# Interface edits in a minibinder designed against an isochorismatase family protein

The target is an isochorismatase family protein from Pseudomonadota, possibly a single domain of it.

Target sequence: MSAVPSPKRALLVIDMQVGLFHGPDRPHDGERVLANINRLIRRAHEAGAPVFAVRHTGPAGSPIAPDAPLAALLPELAIDTAHDIVFDKTRSSC

Starting minibinder sequence: GEALSPRRVRELIRRAPLVEIASPRLPAAIASPDAVVRREELSPDGRRFALELESVEGPFEVVFERDDEGEVRVRIRRR

Structure prediction before any mutation:
Amino acid sequence: MSAVPSPKRALLVIDMQVGLFHGPDRPHDGERVLANINRLIRRAHEAGAPVFAVRHTGPAGSPIAPDAPLAALLPELAIDTAHDIVFDKTRSSC
Amino acid sequence: GEALSPRRVRELIRRAPLVEIASPRLPAAIASPDAVVRREELSPDGRRFALELESVEGPFEVVFERDDEGEVRVRIRRR
């Protein structure tokens, strides 16, 4: 009898960016949060499940404009840029 | 950008019928139960894909939508 595979879980990783992680809204226990999120990302990769990273971005010229250094995903985040998908969320709507 | 559309997002999520949300401002969600997809909707023109999720932290809506400039954006909203 074969083991029944667990259902895959899509993972949405939200706001793990330089300016949000180290700024005034930084998480209380940032090292643990990062380690936990990276564990989830690696688990999703091992399961072949999709991983999405969502960035909070601001308007052009703002500190978290899409091209601003503070908008970048944390370098320690285990996102695989070749396979994982990055989207921006915006405050302005069309 | 253009290689990834809301229709393509739907295809990827259908391979994973459960959704997990992780955020530095919601650490409990990282260590806690999965959101269950309650409903999904792809608009007829393929420009909008919406998920209604039920989680222990309450209902969420996640919308992938192509804006007027052709970029796919994400909106996340508690209900």

All structures and binding changes described here are computed predictions, and none is an experimental measurement.

## The binder's early loops and second strand

The first mutant, Glu2Pro, leaves predicted affinity about where it was. The edit replaces an acidic residue in the binder's N-terminal loop with a rigid, uncharged one. Neither version can be placed on the target with confidence, so there are no reliable contacts to compare, and the starting design remains the current lead.

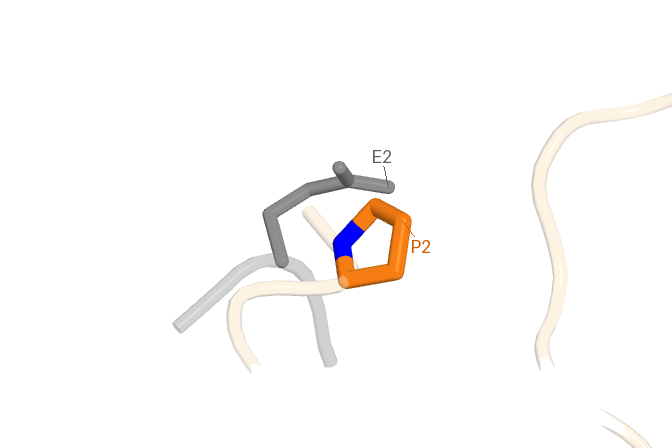
Glu2Pro, with no target residue near enough to draw; close-ups show the old side chain in gray, the new one in orange and target residues in blue. Only one of the repeated predictions is pictured each time, with dashes for its possible hydrogen bonds; some don't hold up in repeat predictions, and the text doesn't count them.

Arg15Lys is predicted to be harmless, though no help either. It keeps the positive charge in the loop before the binder's first strand while changing the group that carries it. The arrangement of the complex stays uncertain, and the edit is not kept.

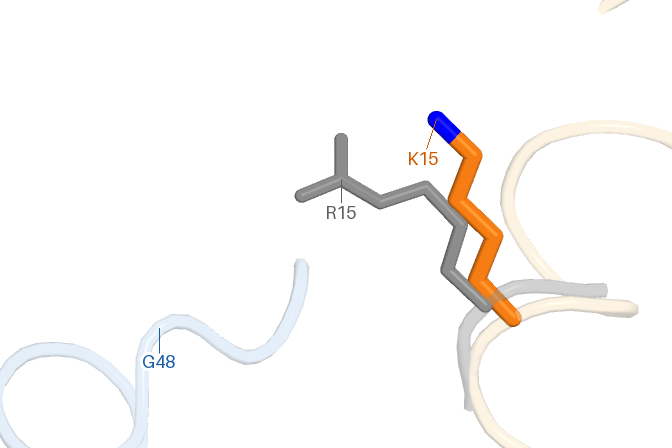
Arg15Lys shown with target Gly48.

With Asp34Val, computed binding goes up. The complex now has a well-defined arrangement, in which Val34 on the binder's second strand rests against target Arg9. Valine suits a strand better than aspartate and can lie along the nonpolar stem of an arginine, either of which might account for the gain. This mutant becomes the current lead.

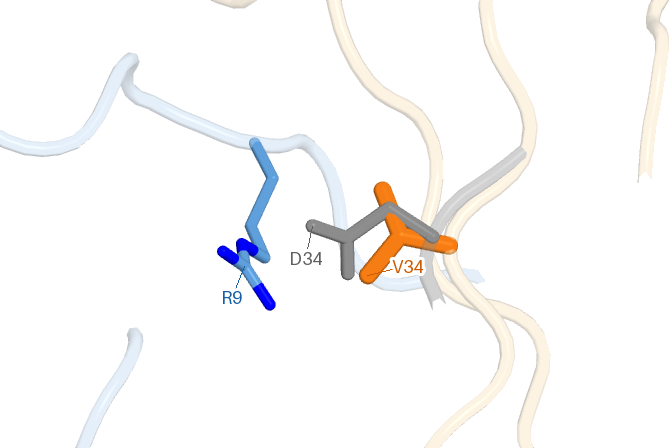
Asp34Val shown with target Arg9.

## The strands and their flanking segments

Pro27Arg + Arg75Ile is expected to be a weaker binder than the current lead. Position 27, in the binder's second helix, has no lasting target contact in either form. On the fifth strand, Arg75 grazes target Thr90 and Ser93, whereas isoleucine sits more firmly against Thr90 alone. Binder Ile30 also gains a contact with target Arg32. These contacts do not explain the decline, and neither edit can be singled out.

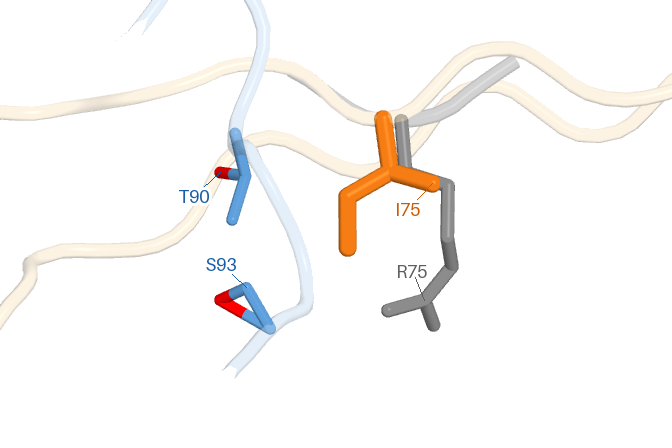
The Arg75Ile edit shown with target Thr90 and Ser93.

For Arg15Thr + Glu20Val, predicted affinity is far lower. Binder Arg15 only brushes target Lys8, but Glu20, on the first strand, is closely engaged. Its backbone hydrogen-bonds to that of target Ala10 and Leu12, and it lies against target Leu11 and Leu40 and forms a salt bridge with Arg9. The mutant no longer settles reliably on the target. Loss of the glutamate is the likelier cause, although the pair does not isolate it.

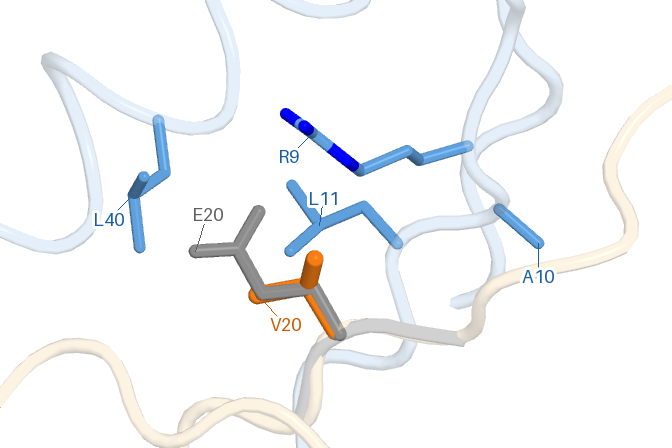
The Glu20Val edit shown with target Arg9, Ala10, Leu11 and Leu40.

Phe64His is predicted to be very harmful. In the current lead, Phe64 on the binder's fourth strand meets target Phe87; with histidine there, the binder's placement becomes uncertain. Histidine keeps a flat ring but is smaller and more polar, which suggests that this site depends on a hydrophobic partner for the target's phenylalanine.

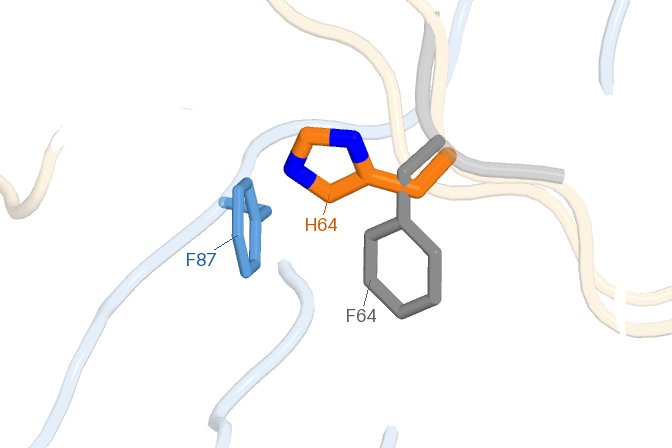
Phe64His shown with target Phe87, with the mutant laid onto the earlier design's pose.

Computed binding also drops steeply with Ala16Gly. Binder Ala16, in the loop leading into the first strand, nestles against target Lys8, Arg9, Ala10 and Pro50. Glycine removes the methyl group and frees the backbone, and no dependable complex emerges. Lost contact surface, a looser loop or both may be responsible.

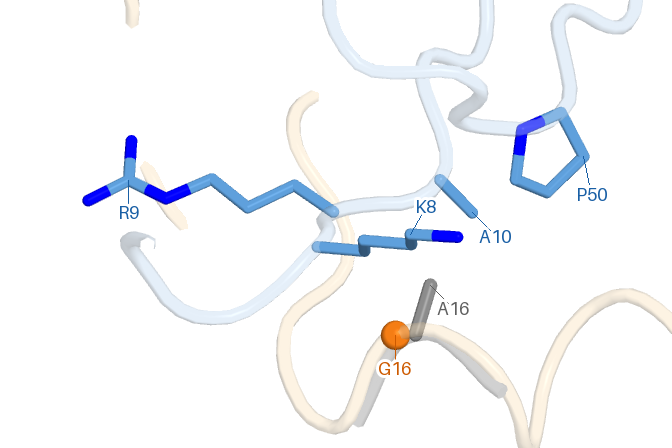
Ala16Gly shown with target Lys8, Arg9, Ala10 and Pro50.

Leu4Ile + Arg15Pro is expected to be a stronger binder. Leu4, in the binder's N-terminal loop, touches target Ile85 and Phe87, while isoleucine retains only Ile85. Pro15 skims target Lys8 much as arginine did. Elsewhere, binder Glu20 gains a salt bridge with target Arg43. Proline may stiffen the approach to the first strand, but the credit cannot be divided between the edits. Both join Val34 in the current lead.

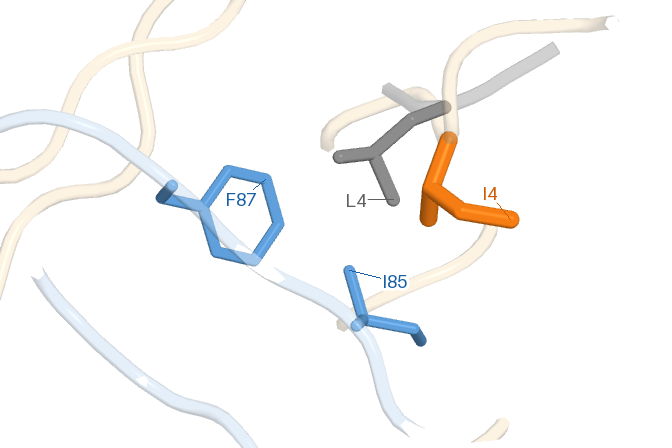
The Leu4Ile edit shown with target Ile85 and Phe87.

## The first strand and the loop after it

Leu18Val makes little difference to predicted affinity. Either residue, on the binder's first strand, lies against target Arg9 and forms a backbone hydrogen bond with Ala10, so a shorter hydrophobic side chain seems sufficient. Binder Glu20 trades its salt bridge with target Arg43 for contact with Arg9, hinting that this particular bridge is not indispensable. The current lead keeps Leu18.

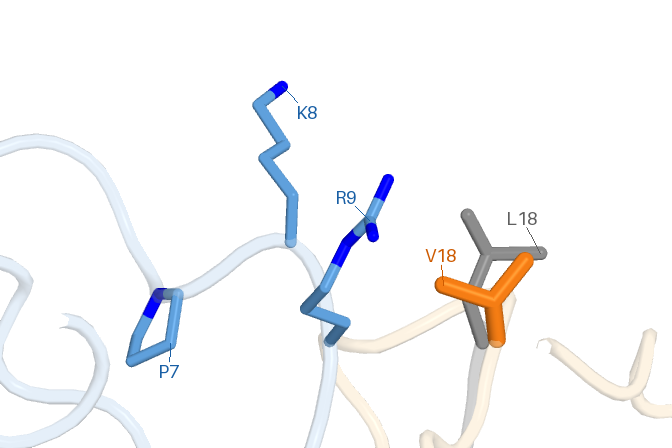
Leu18Val shown with target Pro7, Lys8 and Arg9.

Computed binding goes down with Glu20Gln + Ala22His. Both positions keep their backbone hydrogen bonds, binder residue 20 to target Ala10 and Leu12, and residue 22 to Leu12 and Ile14. Neutral Gln20, however, loses the salt bridge to target Arg43 and the contact with Leu40. The bulkier His22 still touches target Ile37 but exchanges Val13 for Leu40, and binder Ile21 gains target Ile14. Either the lost charge or crowding beside the paired strands could explain the result.

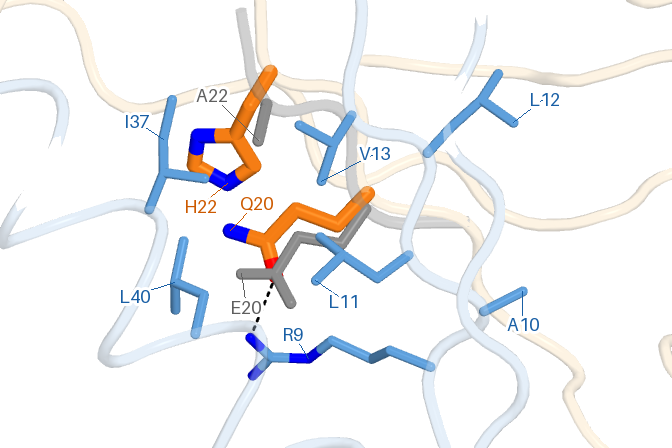
Glu20Gln + Ala22His shown with target Arg9, Ala10, Leu11, Leu12, Val13, Ile37 and Leu40.

With Arg25Tyr, predicted affinity is much higher. Arg25, in the loop after the binder's first strand, makes only glancing contact with target Asp25. Tyrosine lies against target Asp15 and Leu20 and hydrogen-bonds to the backbone of Leu20 and Asp25. A firm ring carrying a hydroxyl appears to suit this mixed polar and nonpolar site better than a flexible charged chain.

The interface also shifts. Binder Ser23 now touches target Ile14 and hydrogen-bonds to its backbone, and binder Leu12 reaches target Pro50. At the strand's other end, binder Ala16 leaves target Lys8 and Arg9, and binder Leu18 loses its backbone bond to Ala10. This mutant becomes the current lead.

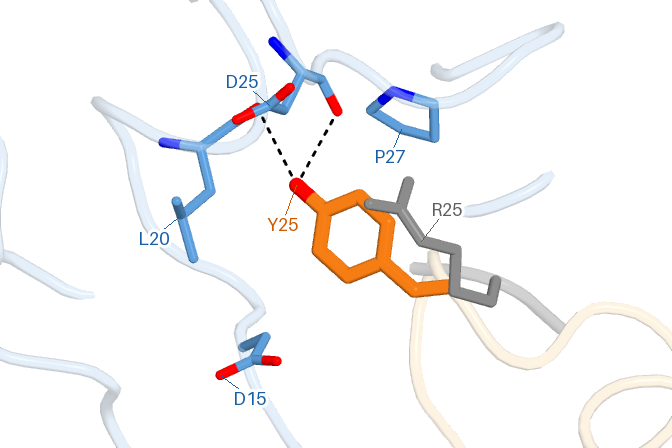
Arg25Tyr shown with target Asp15, Leu20, Asp25 and Pro27.

Glu20Val on its own is expected to be a much weaker binder. Valine preserves the backbone bonds to target Ala10 and Leu12 and the contact with Leu11, and it adds contact with Arg9, but it cannot form the salt bridge with Arg43. Binder Ala16 and Leu18 recover their earlier contacts, while binder Ser23 loses target Ile14 and binder Leu12 loses Pro50. Glutamate's charge and reach may help position the strand in a way that backbone pairing alone does not.

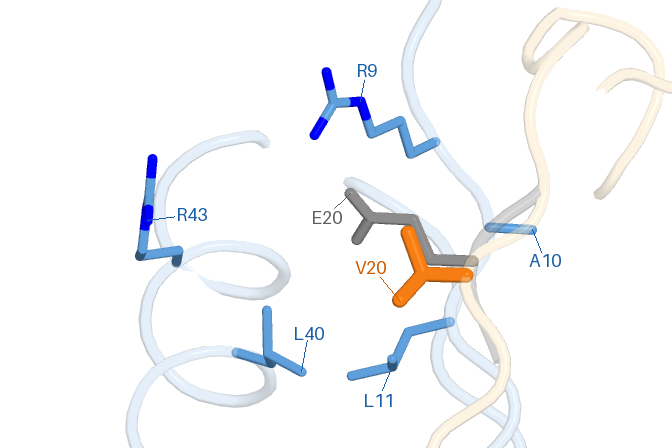
Glu20Val shown with target Arg9, Ala10, Leu11, Leu40 and Arg43.

## The second helix and both ends of the first strand

Glu20Val + Ile30Leu sends computed binding sharply down. Val20 again lacks the bridge to target Arg43, and binder Ser23 and Leu12 lose the same contacts. In the binder's second helix, Ile30 rests on target Asn36 and Ile37, whereas leucine finds no persistent partner. Binder residues 16 to 18 gain contacts with target Pro7, Lys8 and Ala10. Since Glu20Val alone causes a large predicted loss, the cost of Ile30Leu is unclear.

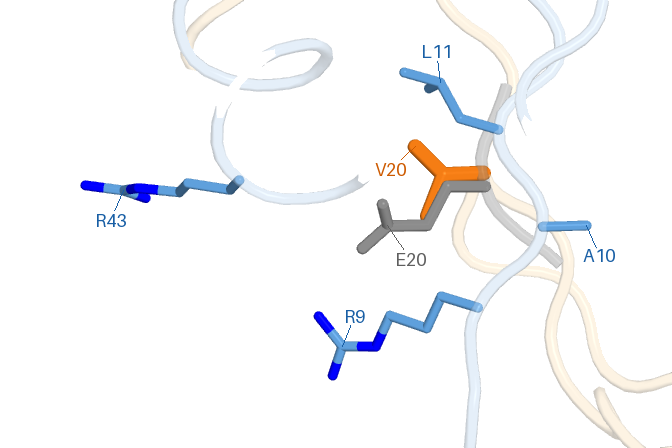
The Glu20Val edit of this pair, shown with target Arg9, Ala10, Leu11 and Arg43.

Ser32Tyr is predicted to do considerable harm. Neither residue at this binder loop position keeps a contact with the target, so the effect appears indirect. Binder Ser23 loses target Ile14 and Tyr25 loses its side-chain packing against target Leu20, while binder Pro17 gains target Lys8 and Leu18 regains its bond to Ala10. The large ring may disturb the binder's own loop and change how it sits.

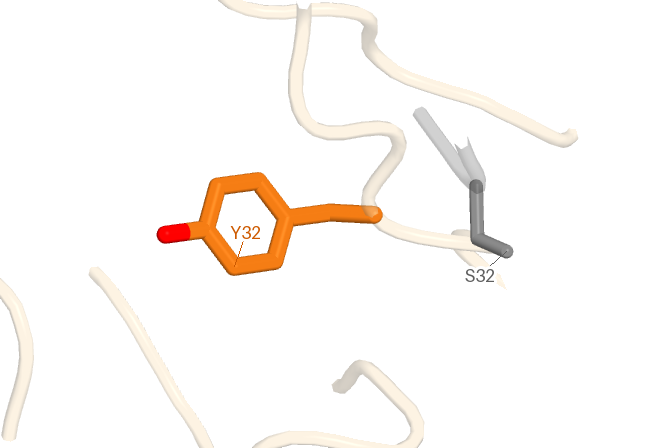
Ser32Tyr, with the old binder laid onto the new pose and no target residue near enough to draw.

Predicted affinity is far lower for Pro17Glu. Pro17, just before the binder's first strand, has no stable target contact. Glutamate touches target Pro7 and forms a backbone hydrogen bond with Lys8. Binder Leu18 adds backbone bonds to target Lys8 and Ala10, and Ala16 meets Arg9. Yet binder Ser23 again loses target Ile14, and binder Leu12 loses Pro50. Extending the pairing at this end seems to compromise more valuable contacts elsewhere.

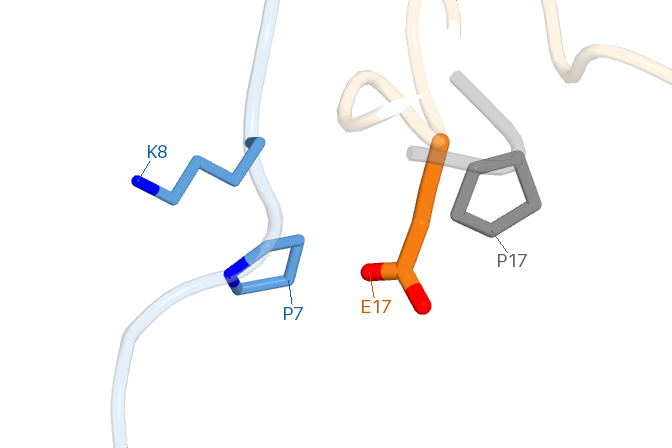
Pro17Glu shown with target Pro7 and Lys8.

Glu20Val + Ile21Leu is expected to be a weaker binder than the current lead. Val20 gives up the bridge to target Arg43, while binder Leu21 touches target Leu12 just as isoleucine does. Binder Ala16 and Leu18 regain their earlier contacts, Ser23 loses target Ile14, and binder Pro33 loses target Leu40. The decline is smaller than with Glu20Val alone, perhaps because the contact between binder Leu12 and target Pro50 survives.

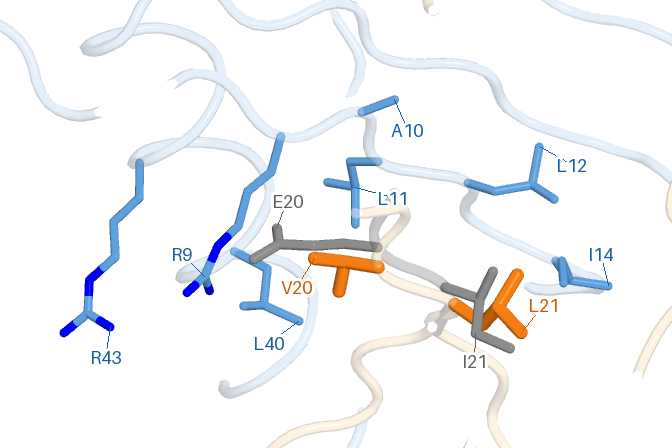
Glu20Val + Ile21Leu shown with target Arg9, Ala10, Leu11, Leu12, Ile14, Leu40 and Arg43.

## The interface as a whole

The best design overall carries Leu4Ile + Arg15Pro + Arg25Tyr + Asp34Val. Its predicted affinity is far higher than that of the starting design, and its interface is modelled with confidence.

Final sequence: GEAISPRRVRELIRPAPLVEIASPYLPAAIASPVAVVRREELSPDGRRFALELESVEGPFEVVFERDDEGEVRVRIRRR

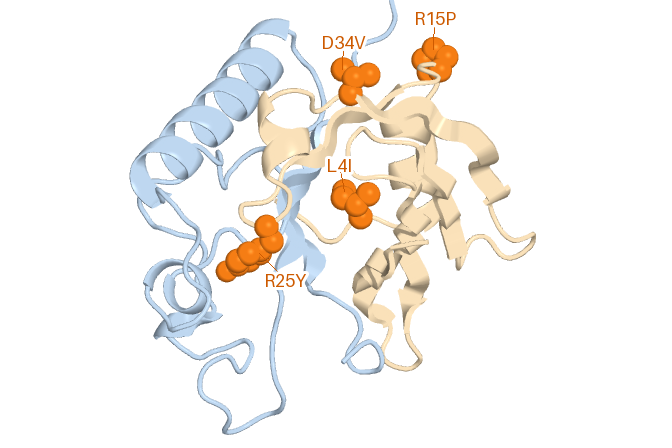
The final complex, with the target in pale blue, the binder in pale orange and side chains that differ from the start as orange spheres.

The predictions favor a binder strand that pairs with the target's backbone at Ala10, Leu12 and Ile14, here through binder residues 20 and 22. Glutamate is preferred at position 20, within reach of the target's arginines, and the small alanine at 22 has not been improved upon. Beyond the strand, binder Ser23 holds target Ile14, and Pro24 covers target Asp15, Met16, Phe21 and Pro27. Position 25 favors tyrosine, whose ring can cover nonpolar surface while its hydroxyl can bond to exposed backbone.

Hydrophobic side chains surround this pairing. Binder Ile4, Val9, Phe64, Val72 and Val74 gather around target Phe87, with Val74 also hydrogen-bonding to the backbone of target Asp88 and Thr90. Binder Leu12 and Ile13 meet target Phe52, while Ile30 and Pro33 rest on the target helix bearing Asn36, Ile37 and Leu40. Most of these positions are not tested individually. Val34 is favored over aspartate, although it makes no steady target contact in the final complex.

The predictions argue against valine at binder position 20, a polar ring at 64, glycine at 16, a bulky ring at 32 and glutamate in place of Pro17. Above all, they favor keeping the binder seated against target Ile14 and Leu20, since extra contacts near target Lys8 and Ala10 repeatedly fail to make up for losses at that end.